# Designing a minibinder against a gypsy transposon pol polyprotein

A protein surface made mostly of strands offers a binder exposed backbone, flat patches and a scatter of dissimilar side chains. Here, acidic, small polar, aromatic and glycine residues lie side by side, and an 88-residue helical minibinder has to accommodate them together. The target is a sequence, possibly a single domain, from the retrovirus-related pol polyprotein of transposon gypsy in Plakobranchus ocellatus.

Target sequence: MTLNYFNTEKATTIEVDSSLVGMGASLIQEGRPIAFASKFMTETESRYANIKRELLAVVFALERFHTYVYGKHVTIFSDHKPLENIQYKNLAKAPPRLQRLLLRIQPYNSKQTWKRHDLC

Starting binder: MDEFAELLREIRRGSPKAMFNIAEALNYVLERGDARLVIELYRALDDYERRNPDADAVLRSAMRVLELYAENYPEFRRALRRLRRRRR

Structure prediction before any mutation:
Amino acid sequence: MTLNYFNTEKATTIEVDSSLVGMGASLIQEGRPIAFASKFMTETESRYANIKRELLAVVFALERFHTYVYGKHVTIFSDHKPLENIQYKNLAKAPPRLQRLLLRIQPYNSKQTWKRHDLC
Amino acid sequence: MDEFAELLREIRRGSPKAMFNIAEALNYVLERGDARLVIELYRALDDYERRNPDADAVLRSAMRVLELYAENYPEFRRALRRLRRRRR
């Protein structure tokens, strides 16, 4: 058995990151990486503002790690502080371009927070 | 092992599917936990970065995962530090 075995009873986190060309997501328990996923940005997606690209990365991670995280609490770390504020706001008050992405997050019991000093 | 070597070759080539190959190779390493595989993958990612500077978020995420994995193994950490200094 590997040391990075997924445990349904342990706290679960996802770290996301994005750039102009792609996005990465890692699934982590107790500081140990369990799984990794990545995807290209489309040309249109690459032109999104930073906040929208980071939100897209969150959606990607939740959907890619669905079987690990659906029905349980998961904490998501990203580089962009405004995601935390948007996640706590009324969806109807969010900018229309973000609302479709926020709807895709709603099925998950997730809380977004931003990465601290080692990644900024 | 033959599958892993193929993934490394494709990553080093900078193929159009390199982001997929990086994810597969990383998950292979995570399942095995072999120090040699960690070092080999890190070298391939470093080679890929030299050819594809625009893919920095994926590389940063992948390298962070390898560093977290190696954190409990001092010889892996030392080996990765030496590679980073020589390449960068």

The binder meets the target mainly through helices 2 and 4. All structures and binding changes here come from a computational model's assessment of predicted interfaces, with nothing measured. Every substitution is in the binder, and each mutant is built on and compared with the reference, the best design so far.

## 1. What do E31R and A55R do together?

With E31R and A55R, predicted binding is much stronger, and both substitutions enter the reference. In helix 2, R31 grazes target T2, as the glutamate did, and also L3. In a loop, A55 brushed target V21, whereas R55 finds no lasting partner, and binder M19 loses V21 too. These contacts do not explain the gain. Added positive charge may suit the site's acidic residues, but neither substitution is tested alone.

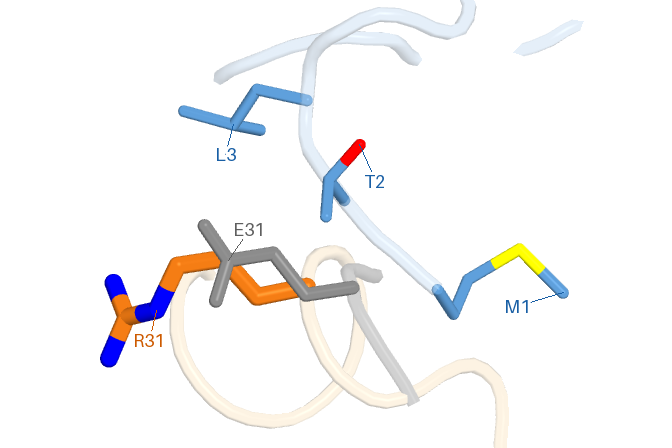
E31R near target M1, T2 and L3, with the old side chain gray, the new one orange and target residues blue. Here and below, any dashes link polar atoms that lie close in one sampled model; the text goes by what most predictions agree on, which may be fewer bonds.

## 2. How does helix 4 respond to V65A and Y69F?

V65A with Y69F leaves predicted binding about the same, so the reference stays. V65 rested against target P33, while the smaller alanine only skims S26, P33 and F36. F69 keeps the tyrosine's contact with P33, suggesting that the hydroxyl is dispensable. Elsewhere, binder N72 gains target R32 and binder M19 loses target G22.

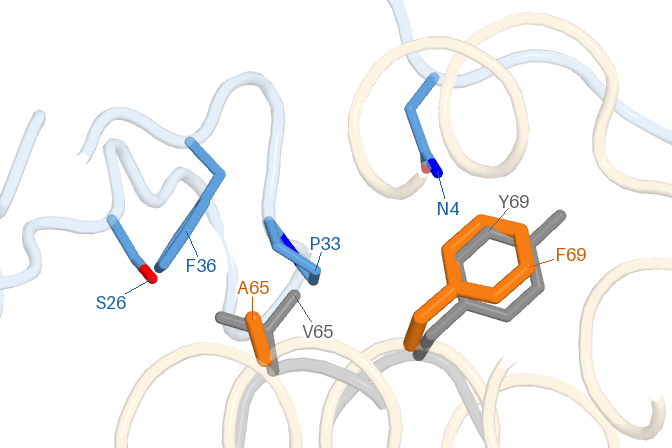
V65A and Y69F with target N4, S26, P33 and F36.

## 3. What happens with alanine at position 64?

R64A is expected to reduce affinity sharply and is dropped. From helix 4, R64 forms a salt bridge with target E15 and lies against L119. Alanine is too short for either and carries no charge. Binder V58 picks up target M23, but that apparently cannot make up for the lost ion pair.

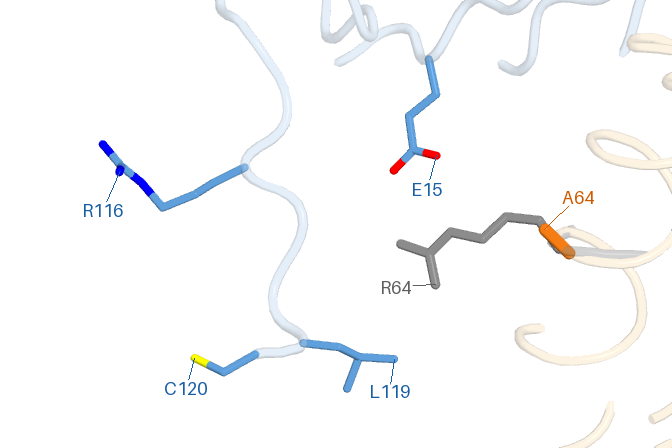
R64A with target E15, R116, L119 and C120.

## 4. What does leucine do in place of K17?

The K17L mutant is predicted to bind more weakly and is set aside. K17, in helix 2, has no steady partner. Leucine just reaches target F40, while binder M19 loses target G22. The contacts offer little explanation, though trading a charge for a largely unburied hydrophobic group could be costly.

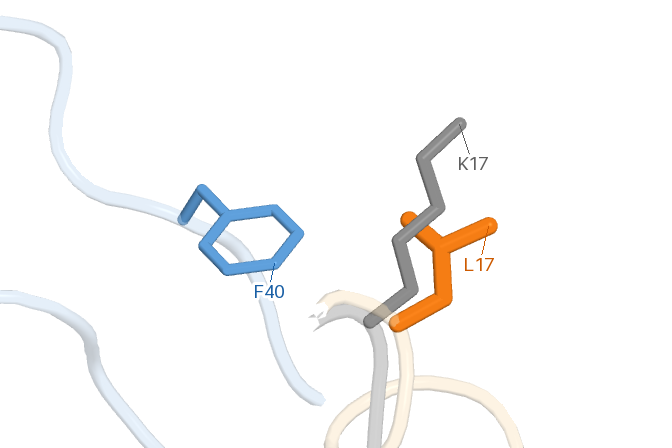
K17L beside target F40.

## 5. How do R32K, S61M, Y69F and Y73V fare as a set?

Predicted binding is weaker with R32K, S61M, Y69F and Y73V, and the set is not kept. In helix 4, S61 touched target F36, while methionine extends to E15, V16, D17 and G24 as well. F69 retains target P33, position 32 stays off the interface, and V73 gives up a faint loop contact with target M1. The wider reach of M61 does not account for a decline, and no single substitution can be blamed.

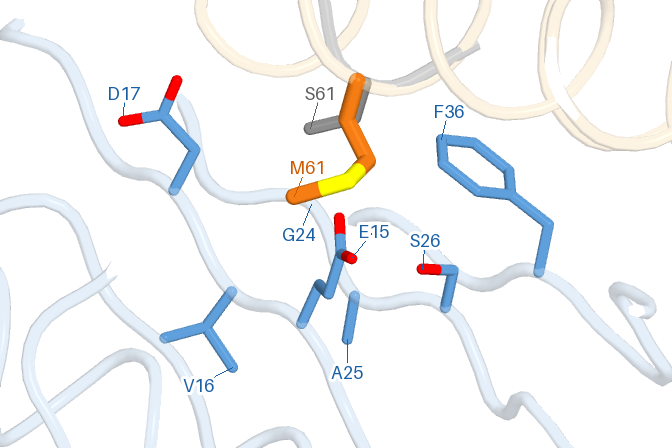
S61M with target E15, V16, D17, G24, A25, S26 and F36.

## 6. What about valine at position 61?

S61V alone makes predicted binding much weaker, leaving the reference unchanged. Valine keeps target F36 and adds D17, G24 and A25, so more contact is not necessarily better. It branches close to the backbone and may crowd the target's strands where a small serine or flexible methionine can fit.

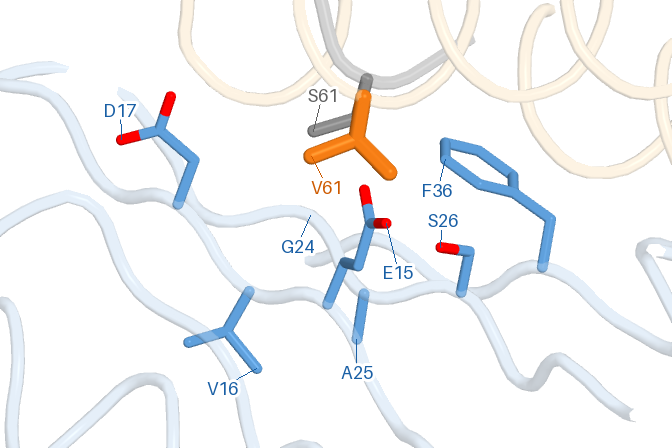
S61V with target E15, V16, D17, G24, A25, S26 and F36.

## 7. What follows from P16Y, K17L, N27I and R64K?

Together, P16Y, K17L, N27I and R64K are expected to reduce affinity greatly and are discarded. The model cannot place this mutant reliably, so its contacts are unknown. In the reference, N27 in helix 2 hydrogen-bonds to the backbone of target F36, which an isoleucine side chain cannot do. Lysine keeps the charge facing target E15 but has less reach than R64. P16 only grazed target F40, and K17L was already unfavorable alone. Any of these may contribute.

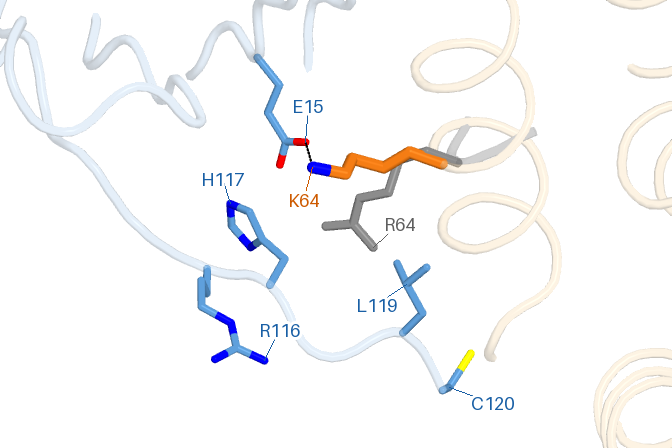
R64K with target E15, R116, H117, L119 and C120.

## 8. What does removing a methyl group at position 57 do?

A57G is predicted to bind far more weakly and is rejected. A57, in helix 4, nestles against target D17, S18 and S19, whereas the glycine mutant has no dependable binding position. Glycine probably removes a close fit, and its flexibility may also loosen the helix.

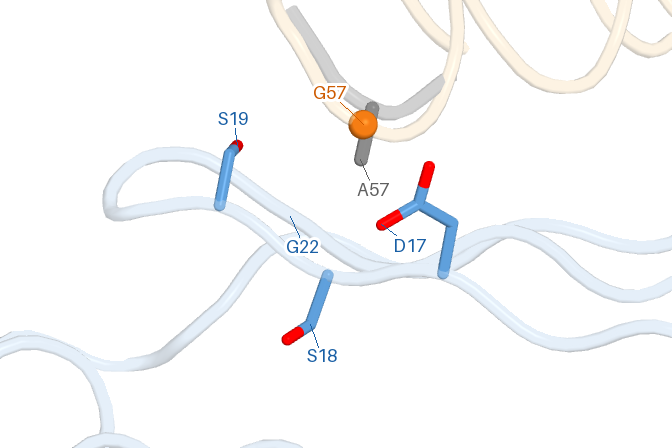
A57G with target D17, S18, S19 and G22.

## 9. How do L30W and G33M affect binding?

Predicted binding is much weaker with L30W and G33M, and neither is retained. L30, in helix 2, covers target P33 and A35, while the loop residue G33 just brushes target M1. The mutant's placement is uncertain. Tryptophan may be too bulky for the patch, or the loop may need glycine's flexibility.

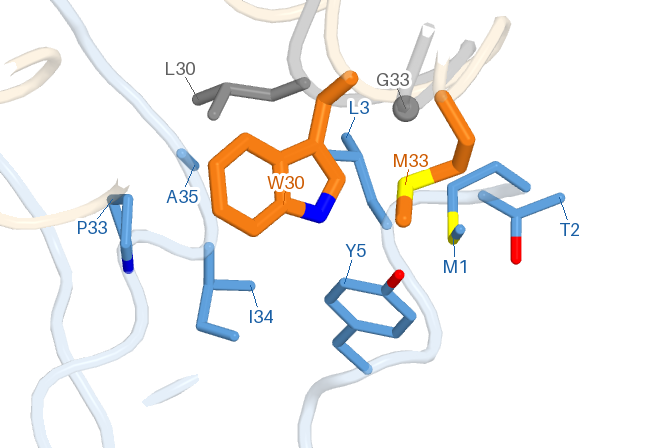
L30W and G33M laid onto the reference pose, with target M1, T2, L3, Y5, P33, I34 and A35.

## 10. What comes of L30M, D56T, A57S and V65A?

Combining L30M, D56T, A57S and V65A is expected to reduce affinity substantially, so the reference stands. No trustworthy complex emerges. The substitutions alter L30 and V65, both against target P33, the loop residue D56 near target S19 and V21, and the closely fitted A57. Serine's hydroxyl might disturb that fit, but the effects cannot be separated.

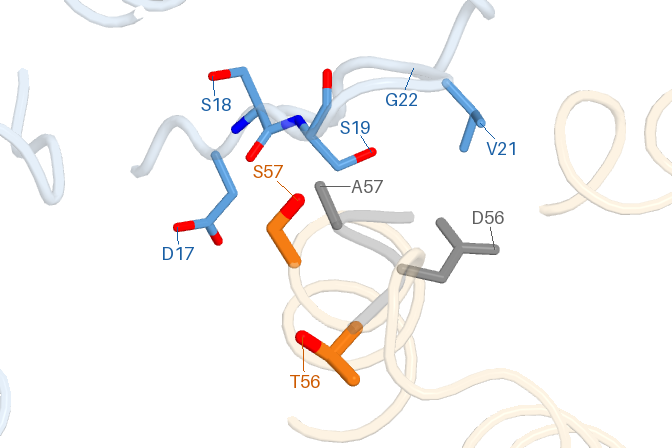
A57S and D56T with target D17, S18, S19, V21 and G22.

## 11. What does arginine do at position 58?

V58R is predicted to bind more tightly and becomes the reference. From helix 4, valine touched target F36 and S38. Arginine instead stretches along G22, S38, K39 and F40, and its long chain plausibly covers this shallow surface better. Meanwhile, binder M19 loses target G22 and F40, and binder A23 gains target A37.

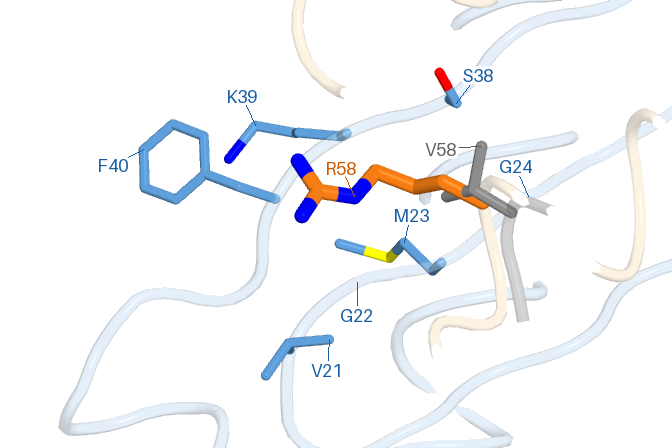
V58R with target V21, G22, M23, G24, S38, K39 and F40.

## 12. What is the effect of M19L with R60F?

M19L with R60F gives much weaker predicted binding and is not adopted. Position 19, in helix 2, only skims target S38 either way. In helix 4, R60 makes a salt bridge with target D17 and a hydrogen bond to the S18 backbone, whereas phenylalanine merely grazes D17. Binder R55 takes over both interactions, apparently without compensating. R60F is the likelier cause, although it is not isolated.

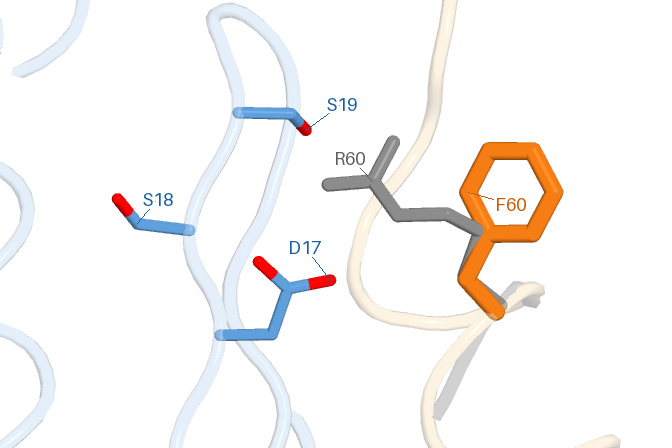
R60F with target D17, S18 and S19.

## 13. How do L26I, S61M, M63F and Y69F work in combination?

L26I, S61M, M63F and Y69F together are expected to enhance affinity, and all are carried forward. S61 touched target G24 and F36, and methionine adds E15, V16, A25 and S26. In helix 2, I26 keeps leucine's contact with target F36. In helix 4, F63 stays off the interface, and F69 holds target P33 but loses N4. Binder R58 loses target K39.

The broad coverage by M61 is a tempting explanation. However, S61M and Y69F also appeared in mutant 5, where predicted binding was weaker, so the credit belongs to this combination on this reference.

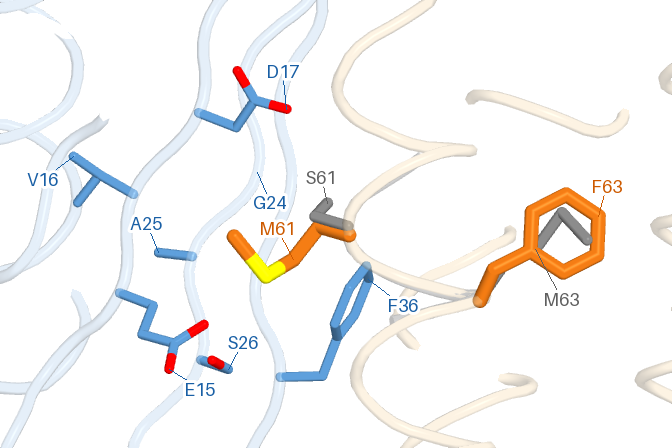
S61M and M63F with target E15, V16, D17, G24, A25, S26 and F36.

## 14. Where do N27F, D56G, R58E and L68A lead?

The mutant with N27F, D56G, R58E and L68A is predicted to bind much more weakly and is dropped. It cannot be positioned with confidence. In the reference, N27 and R58 hydrogen-bond to the backbone of target F36 and V21, respectively, and neither replacement side chain is a comparable donor. D56 also rests on target V21, and L68 in helix 4 covers target I28, G31 and P33. Shrinking these two could add to the loss.

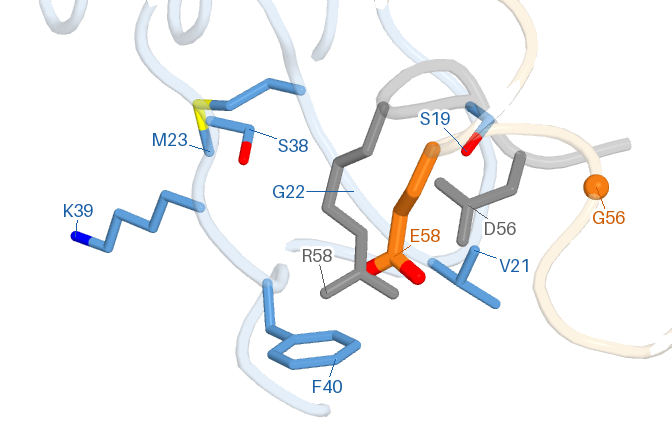
R58E and D56G with target S19, V21, G22, M23, S38, K39 and F40.

## 15. What changes with A23L, R55N, A57R and L68Y?

Predicted binding is far weaker with A23L, R55N, A57R and L68Y, so none is kept. Again the model settles on no reliable arrangement. A23 sits against target F36, L68 against target I28, G31 and P33, and the backbones of R55 and A57 hydrogen-bond to target S19. Larger side chains at 23, 57 and 68 could push the partners apart, though individual blame is impossible.

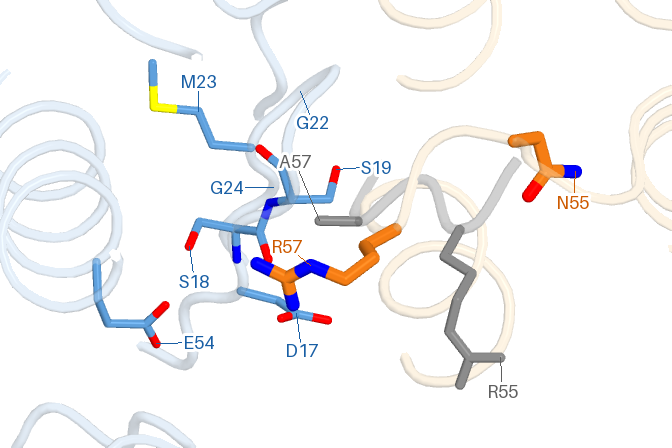
A57R and R55N laid onto the reference pose, with target D17, S18, S19, G22, M23, G24 and E54.

## 16. What does a charge do at position 30?

L30E is expected to reduce affinity steeply and is discarded. Leucine lies on the nonpolar side chains of target P33 and A35, while the glutamate mutant has no credible modelled placement. Burying a carboxylate there would strip away its water without supplying a counter-charge, a likely reason for the result.

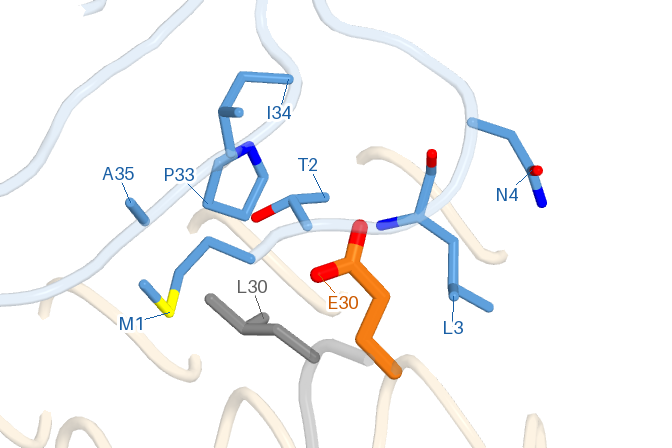
L30E laid onto the reference pose, with target M1, T2, L3, N4, P33, I34 and A35.

## 17. What happens when the charge at position 64 is reversed?

With R64E, predicted binding is much weaker, and arginine stays. The salt bridge to target E15 gives way to two negative groups close together. Binder R60 also loses its hydrogen bond to target S18, and binder A62 loses target F36. Together with R64A, this points to the ion pair as an important anchor.

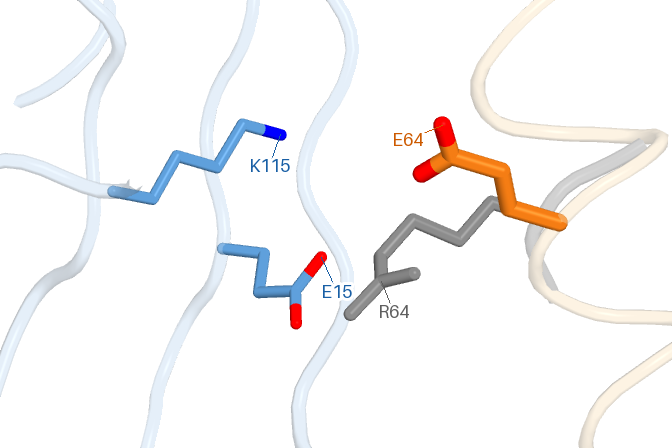
R64E with target E15 and K115.

## 18. How does the binder take L30N and R58Y?

L30N with R58Y is predicted to bind far more weakly and is set aside. The mutant's position on the target is unresolved. Asparagine brings a polar amide to the patch at target P33 and A35. Tyrosine's rigid ring may be unable to follow arginine along target G22, S38 and F40 to the V21 backbone. Either could be responsible.

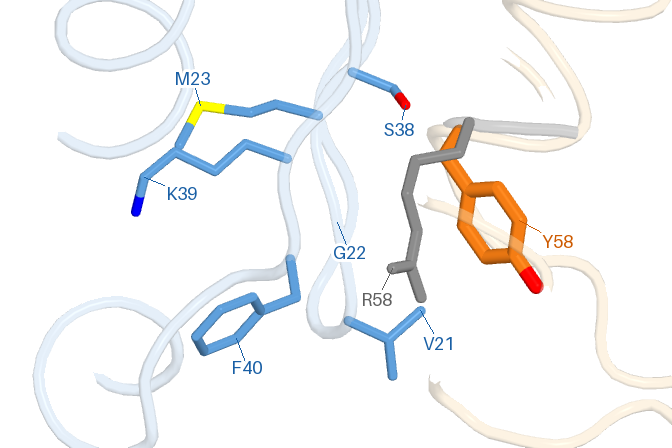
R58Y laid onto the reference pose, with target V21, G22, M23, S38, K39 and F40.

## 19. What results from R32K and V65A?

R32K with V65A makes no appreciable difference to predicted binding, so the reference is retained. Position 32, in helix 2, has no steady partner either way, and A65 keeps target F36 but loses P33. Binder M61 gains target D17 and binder N72 gains target R32, while binder L30 and A62 lose target A35 and F36, respectively. As in mutant 2, alanine seems tolerable at 65.

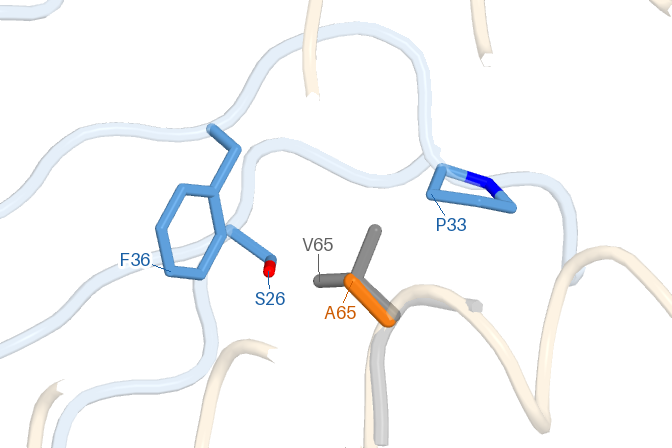
V65A with target S26, P33 and F36.

## Which design comes out best?

Mutant 13 is the best overall, carrying L26I, E31R, A55R, V58R, S61M, M63F and Y69F. It is predicted to bind much more tightly than the starting design, with a confidently modelled interface.

Final binder: MDEFAELLREIRRGSPKAMFNIAEAINYVLRRGDARLVIELYRALDDYERRNPDRDARLRMAFRVLELFAENYPEFRRALRRLRRRRR

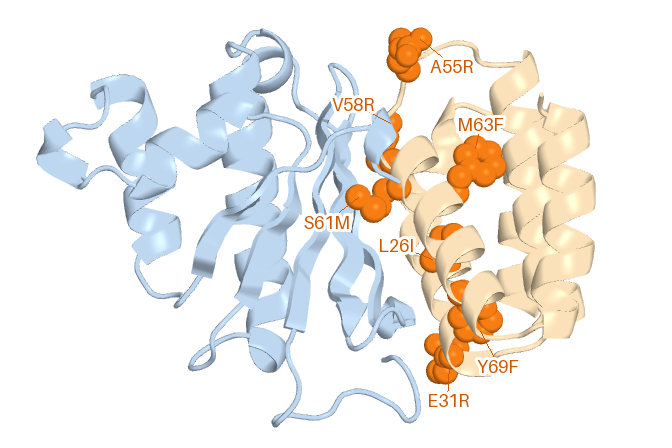
The whole final complex, with the target pale blue, the binder pale orange and side chains that differ from the start as orange spheres.

## What does this target want from a binder?

The predictions favor arginines on helix 4. R64 pairs with target E15, and R60 with target D17, although R60 was changed only alongside another substitution. R58 runs along target G22, S38 and F40 and bonds to the V21 backbone. Beside them, position 57 favors alanine against target D17, S18 and S19.

The models also favor nonpolar cover around target P33 and F36, supplied by binder A23, I26, L30, M61, A62, V65, L68 and F69. Of these, L30 has the clearest support, while 65 appears to accept alanine and 69 either tyrosine or phenylalanine. Methionine suits 61 in the final combination, but is no guarantee of a gain. Binder N27 adds a hydrogen bond to the target F36 backbone, though its worth is never isolated. R31 and R55 are favored as a pair, for reasons the contacts leave unclear.

The predictions argue against alanine or glutamate at 64, glycine at 57, valine at 61, glutamate at 30 and leucine at 17. With less certainty, they also discourage enlarging the alanines at 23 and 57 or giving up the hydrogen-bond donors at 27, 58 and 60.